Researcher: The target is a bacterial HTH cro/C1-type domain-containing protein: MQAKDKKQEFIQAFGRVIKKLREESKRSARSISYEINLSKTTLLLAETGKLDPQITTFCKISEAFYIPPDKLLKMVYEELPKDWTIVD

The starting binder is a nanobody: QVQLQESGGGLVQAGGSLRLSCAASGRTDSIYVMGWFRQAPGKEREFVATIVFIIDSTYYTDSVKGRFTISRDNAKNTVYLQMNSLKPDDTAVYYCAASGRPGWRFGRENFYAYWGQGTQVTVSS

In silico complex, binder last:
Amino acid sequence: MQAKDKKQEFIQAFGRVIKKLREESKRSARSISYEINLSKTTLLLAETGKLDPQITTFCKISEAFYIPPDKLLKMVYEELPKDWTIVD
Amino acid sequence: QVQLQESGGGLVQAGGSLRLSCAASGRTDSIYVMGWFRQAPGKEREFVATIVFIIDSTYYTDSVKGRFTISRDNAKNTVYLQMNSLKPDDTAVYYCAASGRPGWRFGRENFYAYWGQGTQVTVSS
Repeated sequence: MQAKDKKQEFIQAFGRVIKKLREESKRSARSISYEINLSKTTLLLAETGKLDPQITTFCKISEAFYIPPDKLLKMVYEELPKDWTIVD
Repeated sequence: QVQLQESGGGLVQAGGSLRLSCAASGRTDSIYVMGWFRQAPGKEREFVATIVFIIDSTYYTDSVKGRFTISRDNAKNTVYLQMNSLKPDDTAVYYCAASGRPGWRFGRENFYAYWGQGTQVTVSS
């Protein structure tokens, strides 16, 4: 499978992580996006694996959940298969 | 608004233990981070420990690592600070604090919007 498939796997894992965080916090997409100056559409696209976020968008989302960005990235890799890599 | 109430302070001998509690009341549905600061006489208030509710992650200032443990009651907006191997240098007023804005700079006072009135901890040598 090509690098395109790996990119999709990554952004889908990211989406699953942040969707679970938002659901557990019981906060609406509107409330969160407003707090971090991000469009609701951008947040929802990221949650559904339809957006490859800019690194700054990644950091904004991490901060909305009180998570250091490096820890959020670790959580994304925990959603991926063992020994998964983006470059194969 | 959110009200924070500390309890559990007191006088203890060096080497002893104390457990502080902080209960949050009011509009607590938006509290995701709670922590502890302390202020010794003549010193600036300093960060001690913080817990992030969503992922139960904990953060400590270096001087208390291995001696202090922050925890919370999963069913309540109550956090605890278990303080073991206490030293005279731990003598301070301990303040509970709760989240105010997005971020992860838990050692910064302006990160926290809500504060308790403090509880005195005195460690005698």

Where do they meet?

Modeller: Around the target's loop from Tyr66 to Pro68 and the neighbouring helices. The binder's Tyr32, Val33, Val52, Phe106 and Phe111 all touch target Tyr66. Numbering is sequential along each chain, not by an antibody scheme. Every structure and every effect on binding here is computed rather than measured.

Researcher: Each round edits the binder's parent sequence, the best so far. What does isoleucine 55 to leucine do in CDR2?

Modeller: Predicted affinity is higher, so the edit stays. Ile55 lies against target Ile67 and Lys71, whereas leucine reaches target Leu21, possibly a better hydrophobic match. Binder Pro102 also gains contact with target Glu63.

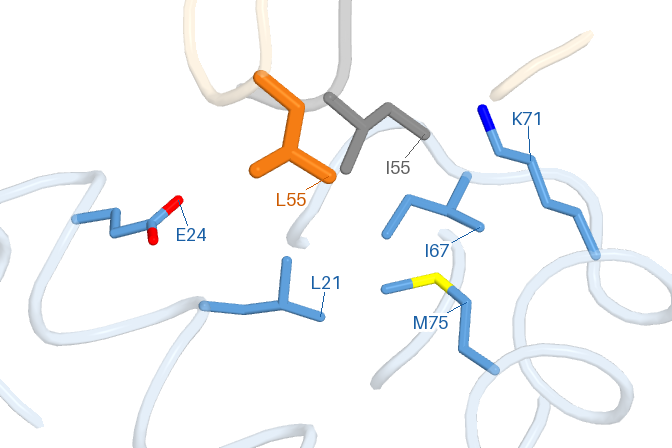
Isoleucine 55 to leucine, with the old side chain gray, the new one orange, and target residues including Leu21, Ile67 and Lys71 blue. Dashes in these pictures mark polar contacts in a single prediction; the discussion ignores those that don't recur across predictions.

Researcher: And phenylalanine 111 to leucine, in CDR3?

Modeller: Predicted affinity hardly moves, so Phe111 remains. Leucine only grazes target Tyr66, and binder Ile54 loses that tyrosine, but a new backbone hydrogen bond to it from binder Arg101 may compensate.

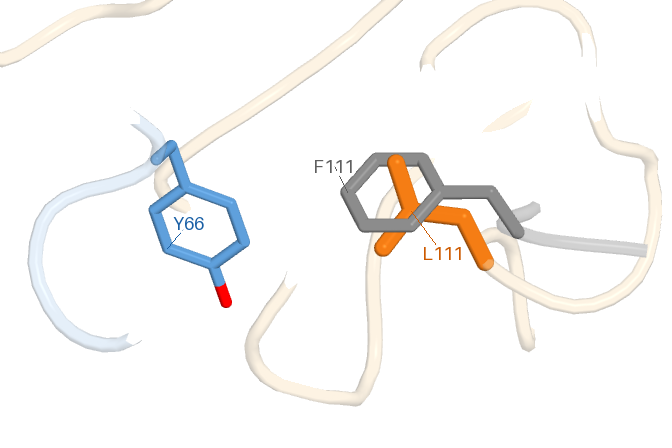
Phenylalanine 111 to leucine, beside target Tyr66.

Researcher: What about isoleucine 54 to glutamine with proline 102 to leucine?

Modeller: Predicted affinity is far lower, with no reliable placement of the binder. In the parent sequence, Ile54 touches target Ser25, Phe65 and Tyr66, while Pro102 touches target Glu35, Ile36 and Glu63. Either added polarity or loss of the proline ring could be responsible.

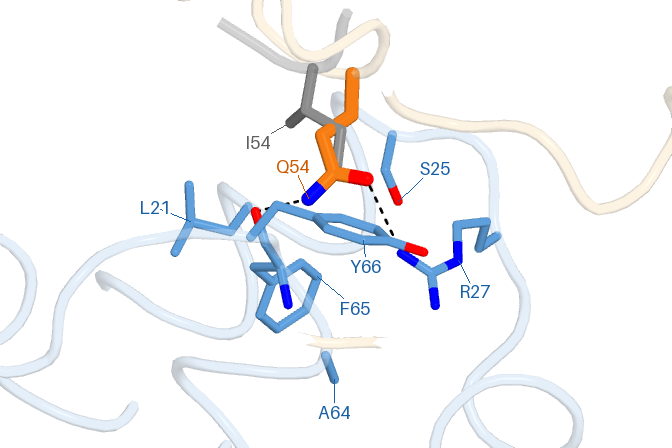
Isoleucine 54 to glutamine, near target Ser25, Phe65 and Tyr66.

Researcher: Tryptophan 104 to phenylalanine, in CDR3?

Modeller: This leaves predicted affinity about level, and the edit is not adopted. Both side chains rest on target Glu63, Ile67, Pro68 and Pro69, so one aromatic ring seems sufficient.

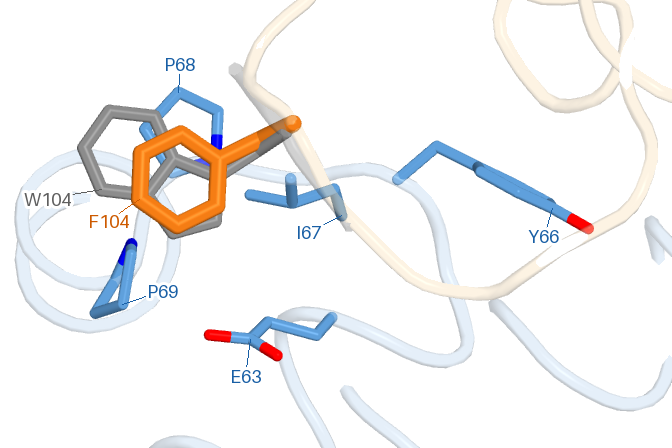
Tryptophan 104 to phenylalanine, with target Glu63 and Tyr66 through Pro69.

Researcher: How does proline 102 to phenylalanine fare?

Modeller: Predicted affinity is lower. Phenylalanine keeps target Glu35 and Ile36 but trades Glu63 for Ala64 and Tyr66. Binder Trp104 also loses Glu63, and binder Gly100 loses its backbone hydrogen bond to Tyr66, suggesting that CDR3 shifts.

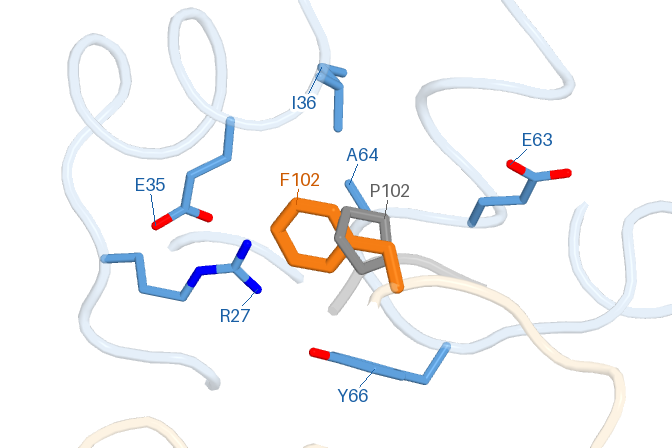
Proline 102 to phenylalanine, near target Glu35, Ile36, Ala64 and Tyr66.

Researcher: And proline 102 to lysine?

Modeller: Much lower predicted affinity, and no convincing complex. Lysine might seem suited to target Glu35 and Glu63, but charge apparently cannot replace proline's compact, rigid ring.

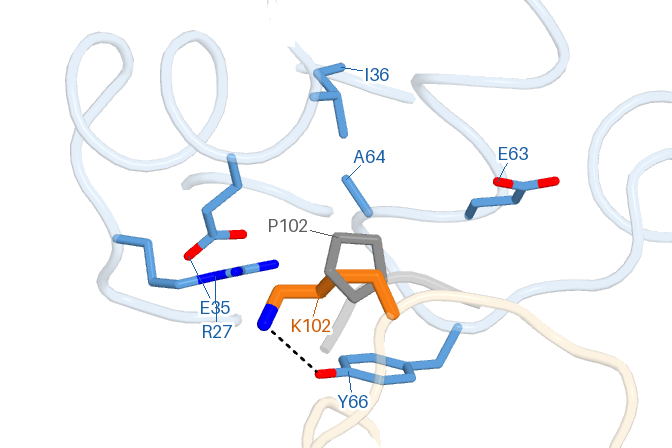
Proline 102 to lysine, near target Glu35, Ile36 and Glu63.

Researcher: What happens with tyrosine 32 to histidine, in CDR1, plus tryptophan 104 to phenylalanine?

Modeller: Predicted affinity comes out higher, and both edits join the parent sequence. His32 touches target Arg27 and Tyr66 as tyrosine does, and Phe104 keeps tryptophan's partners. Binder Ile54 swaps target Tyr66 for Leu21. Since Phe104 alone is neutral, histidine or the combination probably matters, though the contacts do not clearly show why.

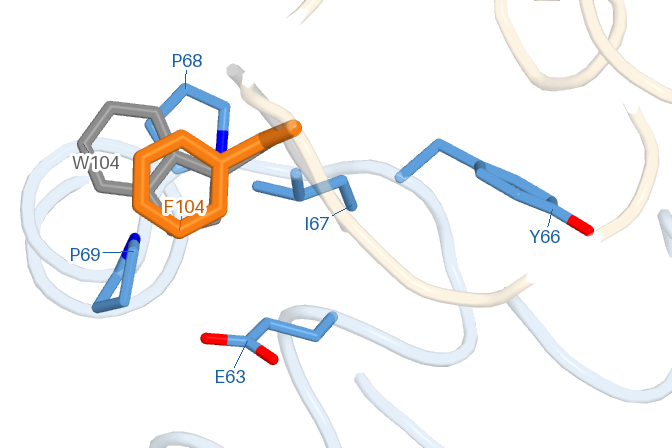
Tryptophan 104 to phenylalanine, one of this round's edits, with target Glu63, Ile67, Pro68 and Pro69.

Researcher: Isoleucine 54 to valine?

Modeller: Predicted affinity is essentially unchanged, so Ile54 stays. Valine retains target Leu21 and Ser25 and exchanges Phe65 for Glu24, while binder Ser57 loses its hydrogen bond to target Lys71. A smaller hydrophobic residue seems tolerated.

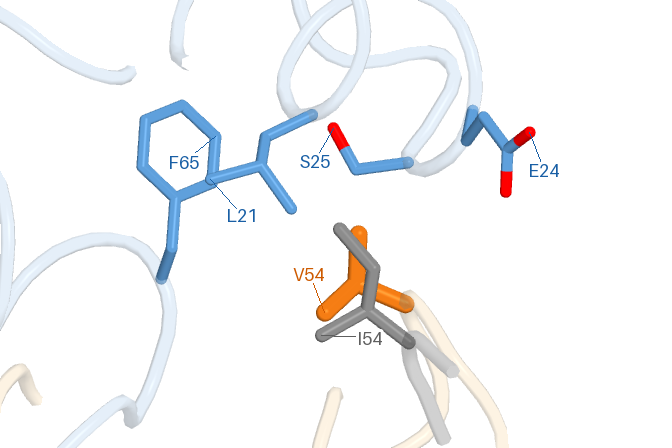
Isoleucine 54 to valine, with target Leu21, Glu24, Ser25 and Phe65.

Researcher: What about glycine 103 to methionine, in CDR3?

Modeller: The edit gives far lower predicted affinity. The backbone-to-backbone hydrogen bond with target Glu63 survives, so the contacts do not explain this. The loop may need a conformation that glycine adopts more easily.

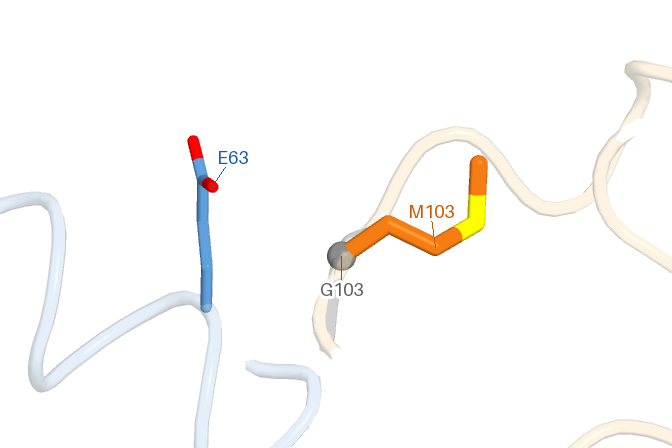
Glycine 103 to methionine, beside target Glu63.

Researcher: Proline 102 to isoleucine?

Modeller: Predicted affinity is much lower, and the binder has no dependable position. Hydrophobicity alone does not seem to reproduce proline's fit against target Glu35, Ile36 and Glu63.

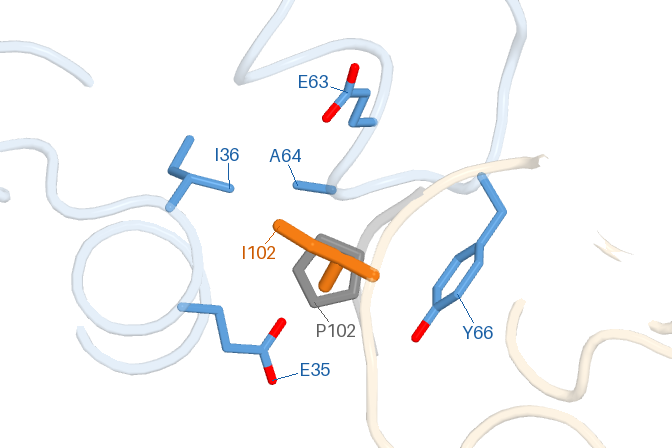
Proline 102 to isoleucine, near target Glu35, Ile36 and Glu63.

Researcher: How about phenylalanine 106 to methionine, also in CDR3?

Modeller: With methionine, predicted affinity is lower. It still touches target Tyr66, but a flexible chain may support that ring less well than a flat aromatic one. Binder Ser57 also loses its bond to target Lys71.

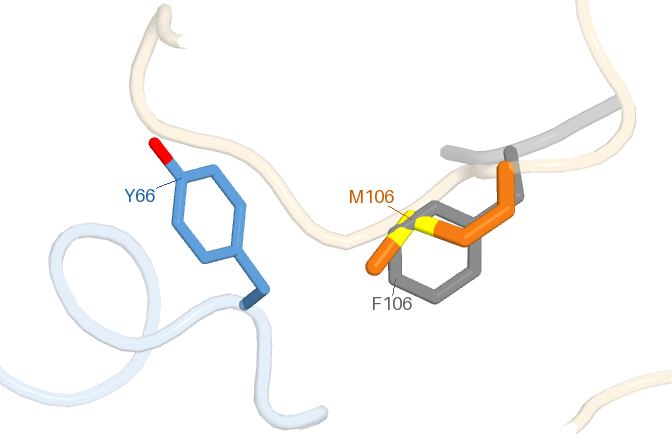
Phenylalanine 106 to methionine, beside target Tyr66.

Researcher: And proline 102 to alanine?

Modeller: Lower predicted affinity results. Alanine touches target Glu35 and adds a backbone hydrogen bond to it, but gives up Ile36 and Glu63. With small and large replacements both losing ground, proline probably supplies both fit and loop shape.

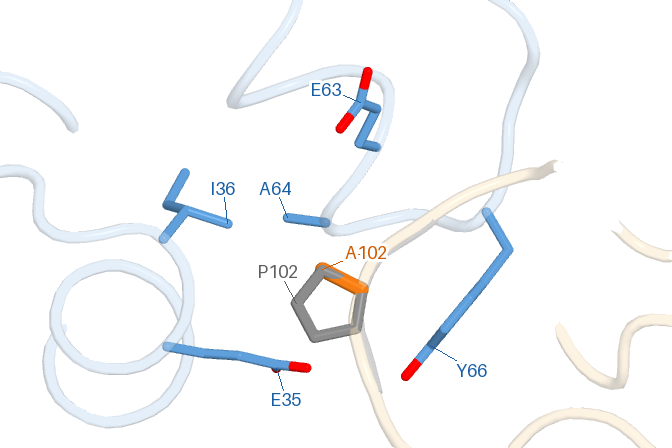
Proline 102 to alanine, near target Glu35, Ile36 and Glu63.

Researcher: What do histidine 32 to valine and phenylalanine 111 to tryptophan do together?

Modeller: Predicted affinity ends up far lower, without a trustworthy binding arrangement. Both original residues touch target Tyr66, and His32 also meets target Arg27. Removing one ring or enlarging the other could disturb that cluster, but this round cannot separate them.

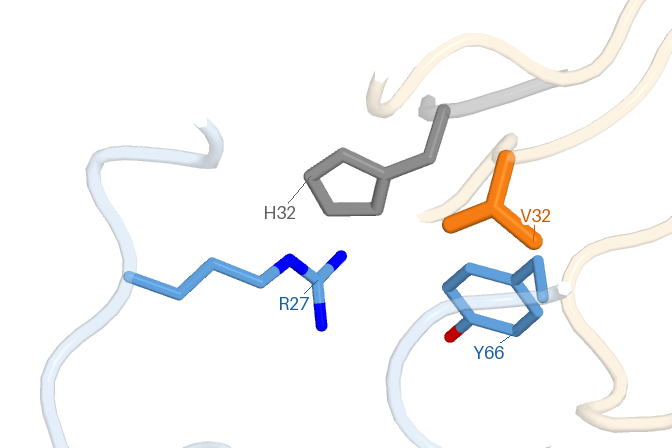
Histidine 32 to valine, with target Arg27 and Tyr66.

Researcher: Serine 57 to glutamine, in CDR2, with glycine 103 to serine?

Modeller: For that pair, predicted affinity is lower. Both positions keep their hydrogen bonds, to target Lys71 and Glu63 respectively. Binder Leu55 moves from target Leu21 to Glu24, and binder Pro102 adds target Ala64. A preference for glycine would fit, but neither edit is isolated.

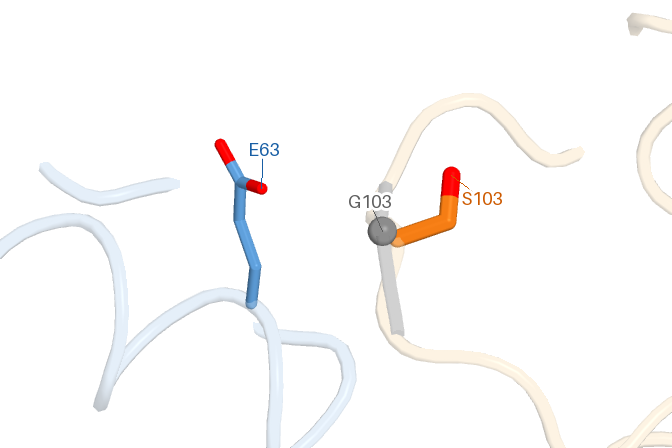
Glycine 103 to serine, beside target Glu63.

Researcher: What of isoleucine 54 to leucine?

Modeller: Predicted affinity is higher, and Leu54 enters the parent sequence. It keeps isoleucine's contacts with target Leu21, Ser25 and Phe65 and adds Glu24. Branching farther from the backbone may let it span a patch that isoleucine and valine each cover only partly.

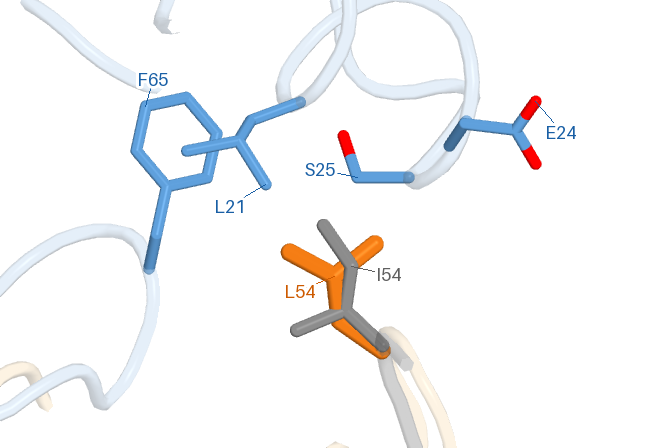
Isoleucine 54 to leucine, with target Leu21, Glu24, Ser25 and Phe65.

Researcher: And serine 99 to glycine with asparagine 110 to aspartate, both in CDR3?

Modeller: Together they give lower predicted affinity. Neither position consistently touches the target before or after, so the effect is probably indirect. Binder Leu55 gains target Ile67 and binder Phe104 gains target Ser62 and Tyr66, but binder Gly100 loses its backbone bond to Tyr66. Added flexibility or charge may reshape the loop.

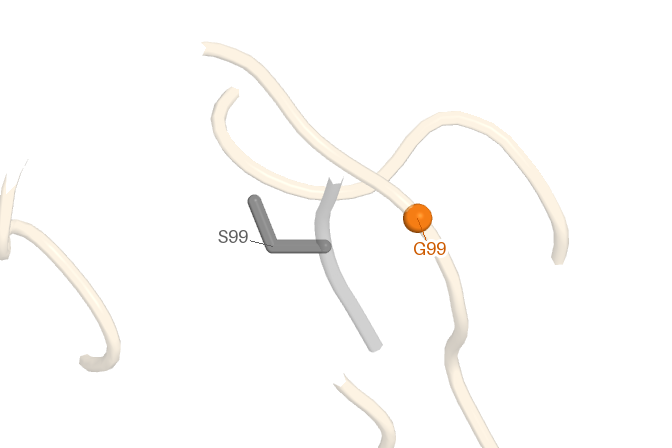
Serine 99 to glycine, with no target residue close enough to draw.

Researcher: Which design is best overall?

Modeller: The one carrying His32, Leu54, Leu55 and Phe104. Its predicted affinity is far higher than the starting binder's, and its interface is modelled with confidence. Its sequence is: QVQLQESGGGLVQAGGSLRLSCAASGRTDSIHVMGWFRQAPGKEREFVATIVFLLDSTYYTDSVKGRFTISRDNAKNTVYLQMNSLKPDDTAVYYCAASGRPGFRFGRENFYAYWGQGTQVTVSS

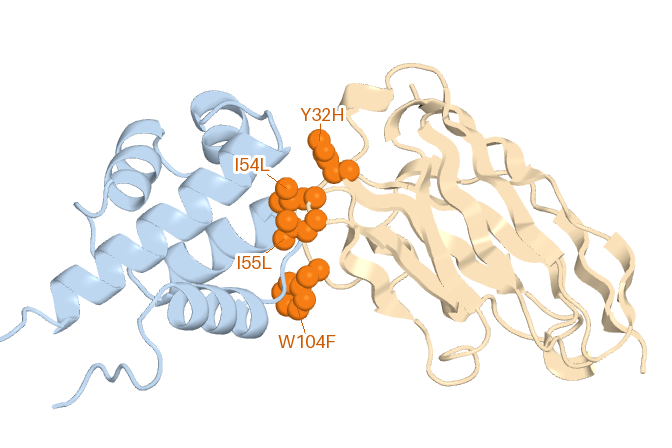
The final complex, with the target pale blue, the binder pale orange, and side chains that differ from the start as orange spheres.

Researcher: So what does this target want from a binder?

Modeller: The predictions favor surrounding target Tyr66 with the binder's His32, Val33, Val52, Phe106 and Phe111, plus a backbone hydrogen bond from Gly100. Position 106 prefers its aromatic ring to methionine, while 111 tolerates leucine. Leucine suits 54, against target Leu21 and Phe65, and also 55, although that residue is not among the final design's main contacts.

In CDR3, they favor Pro102 against target Glu35, Ile36 and Glu63, Gly103 bonded to Glu63's backbone, and an aromatic residue at 104 over Ile67, Pro68 and Pro69. Avoid replacing Pro102 or adding bulk at 103, and be cautious with CDR3 residues away from the target, which may still shape the loop.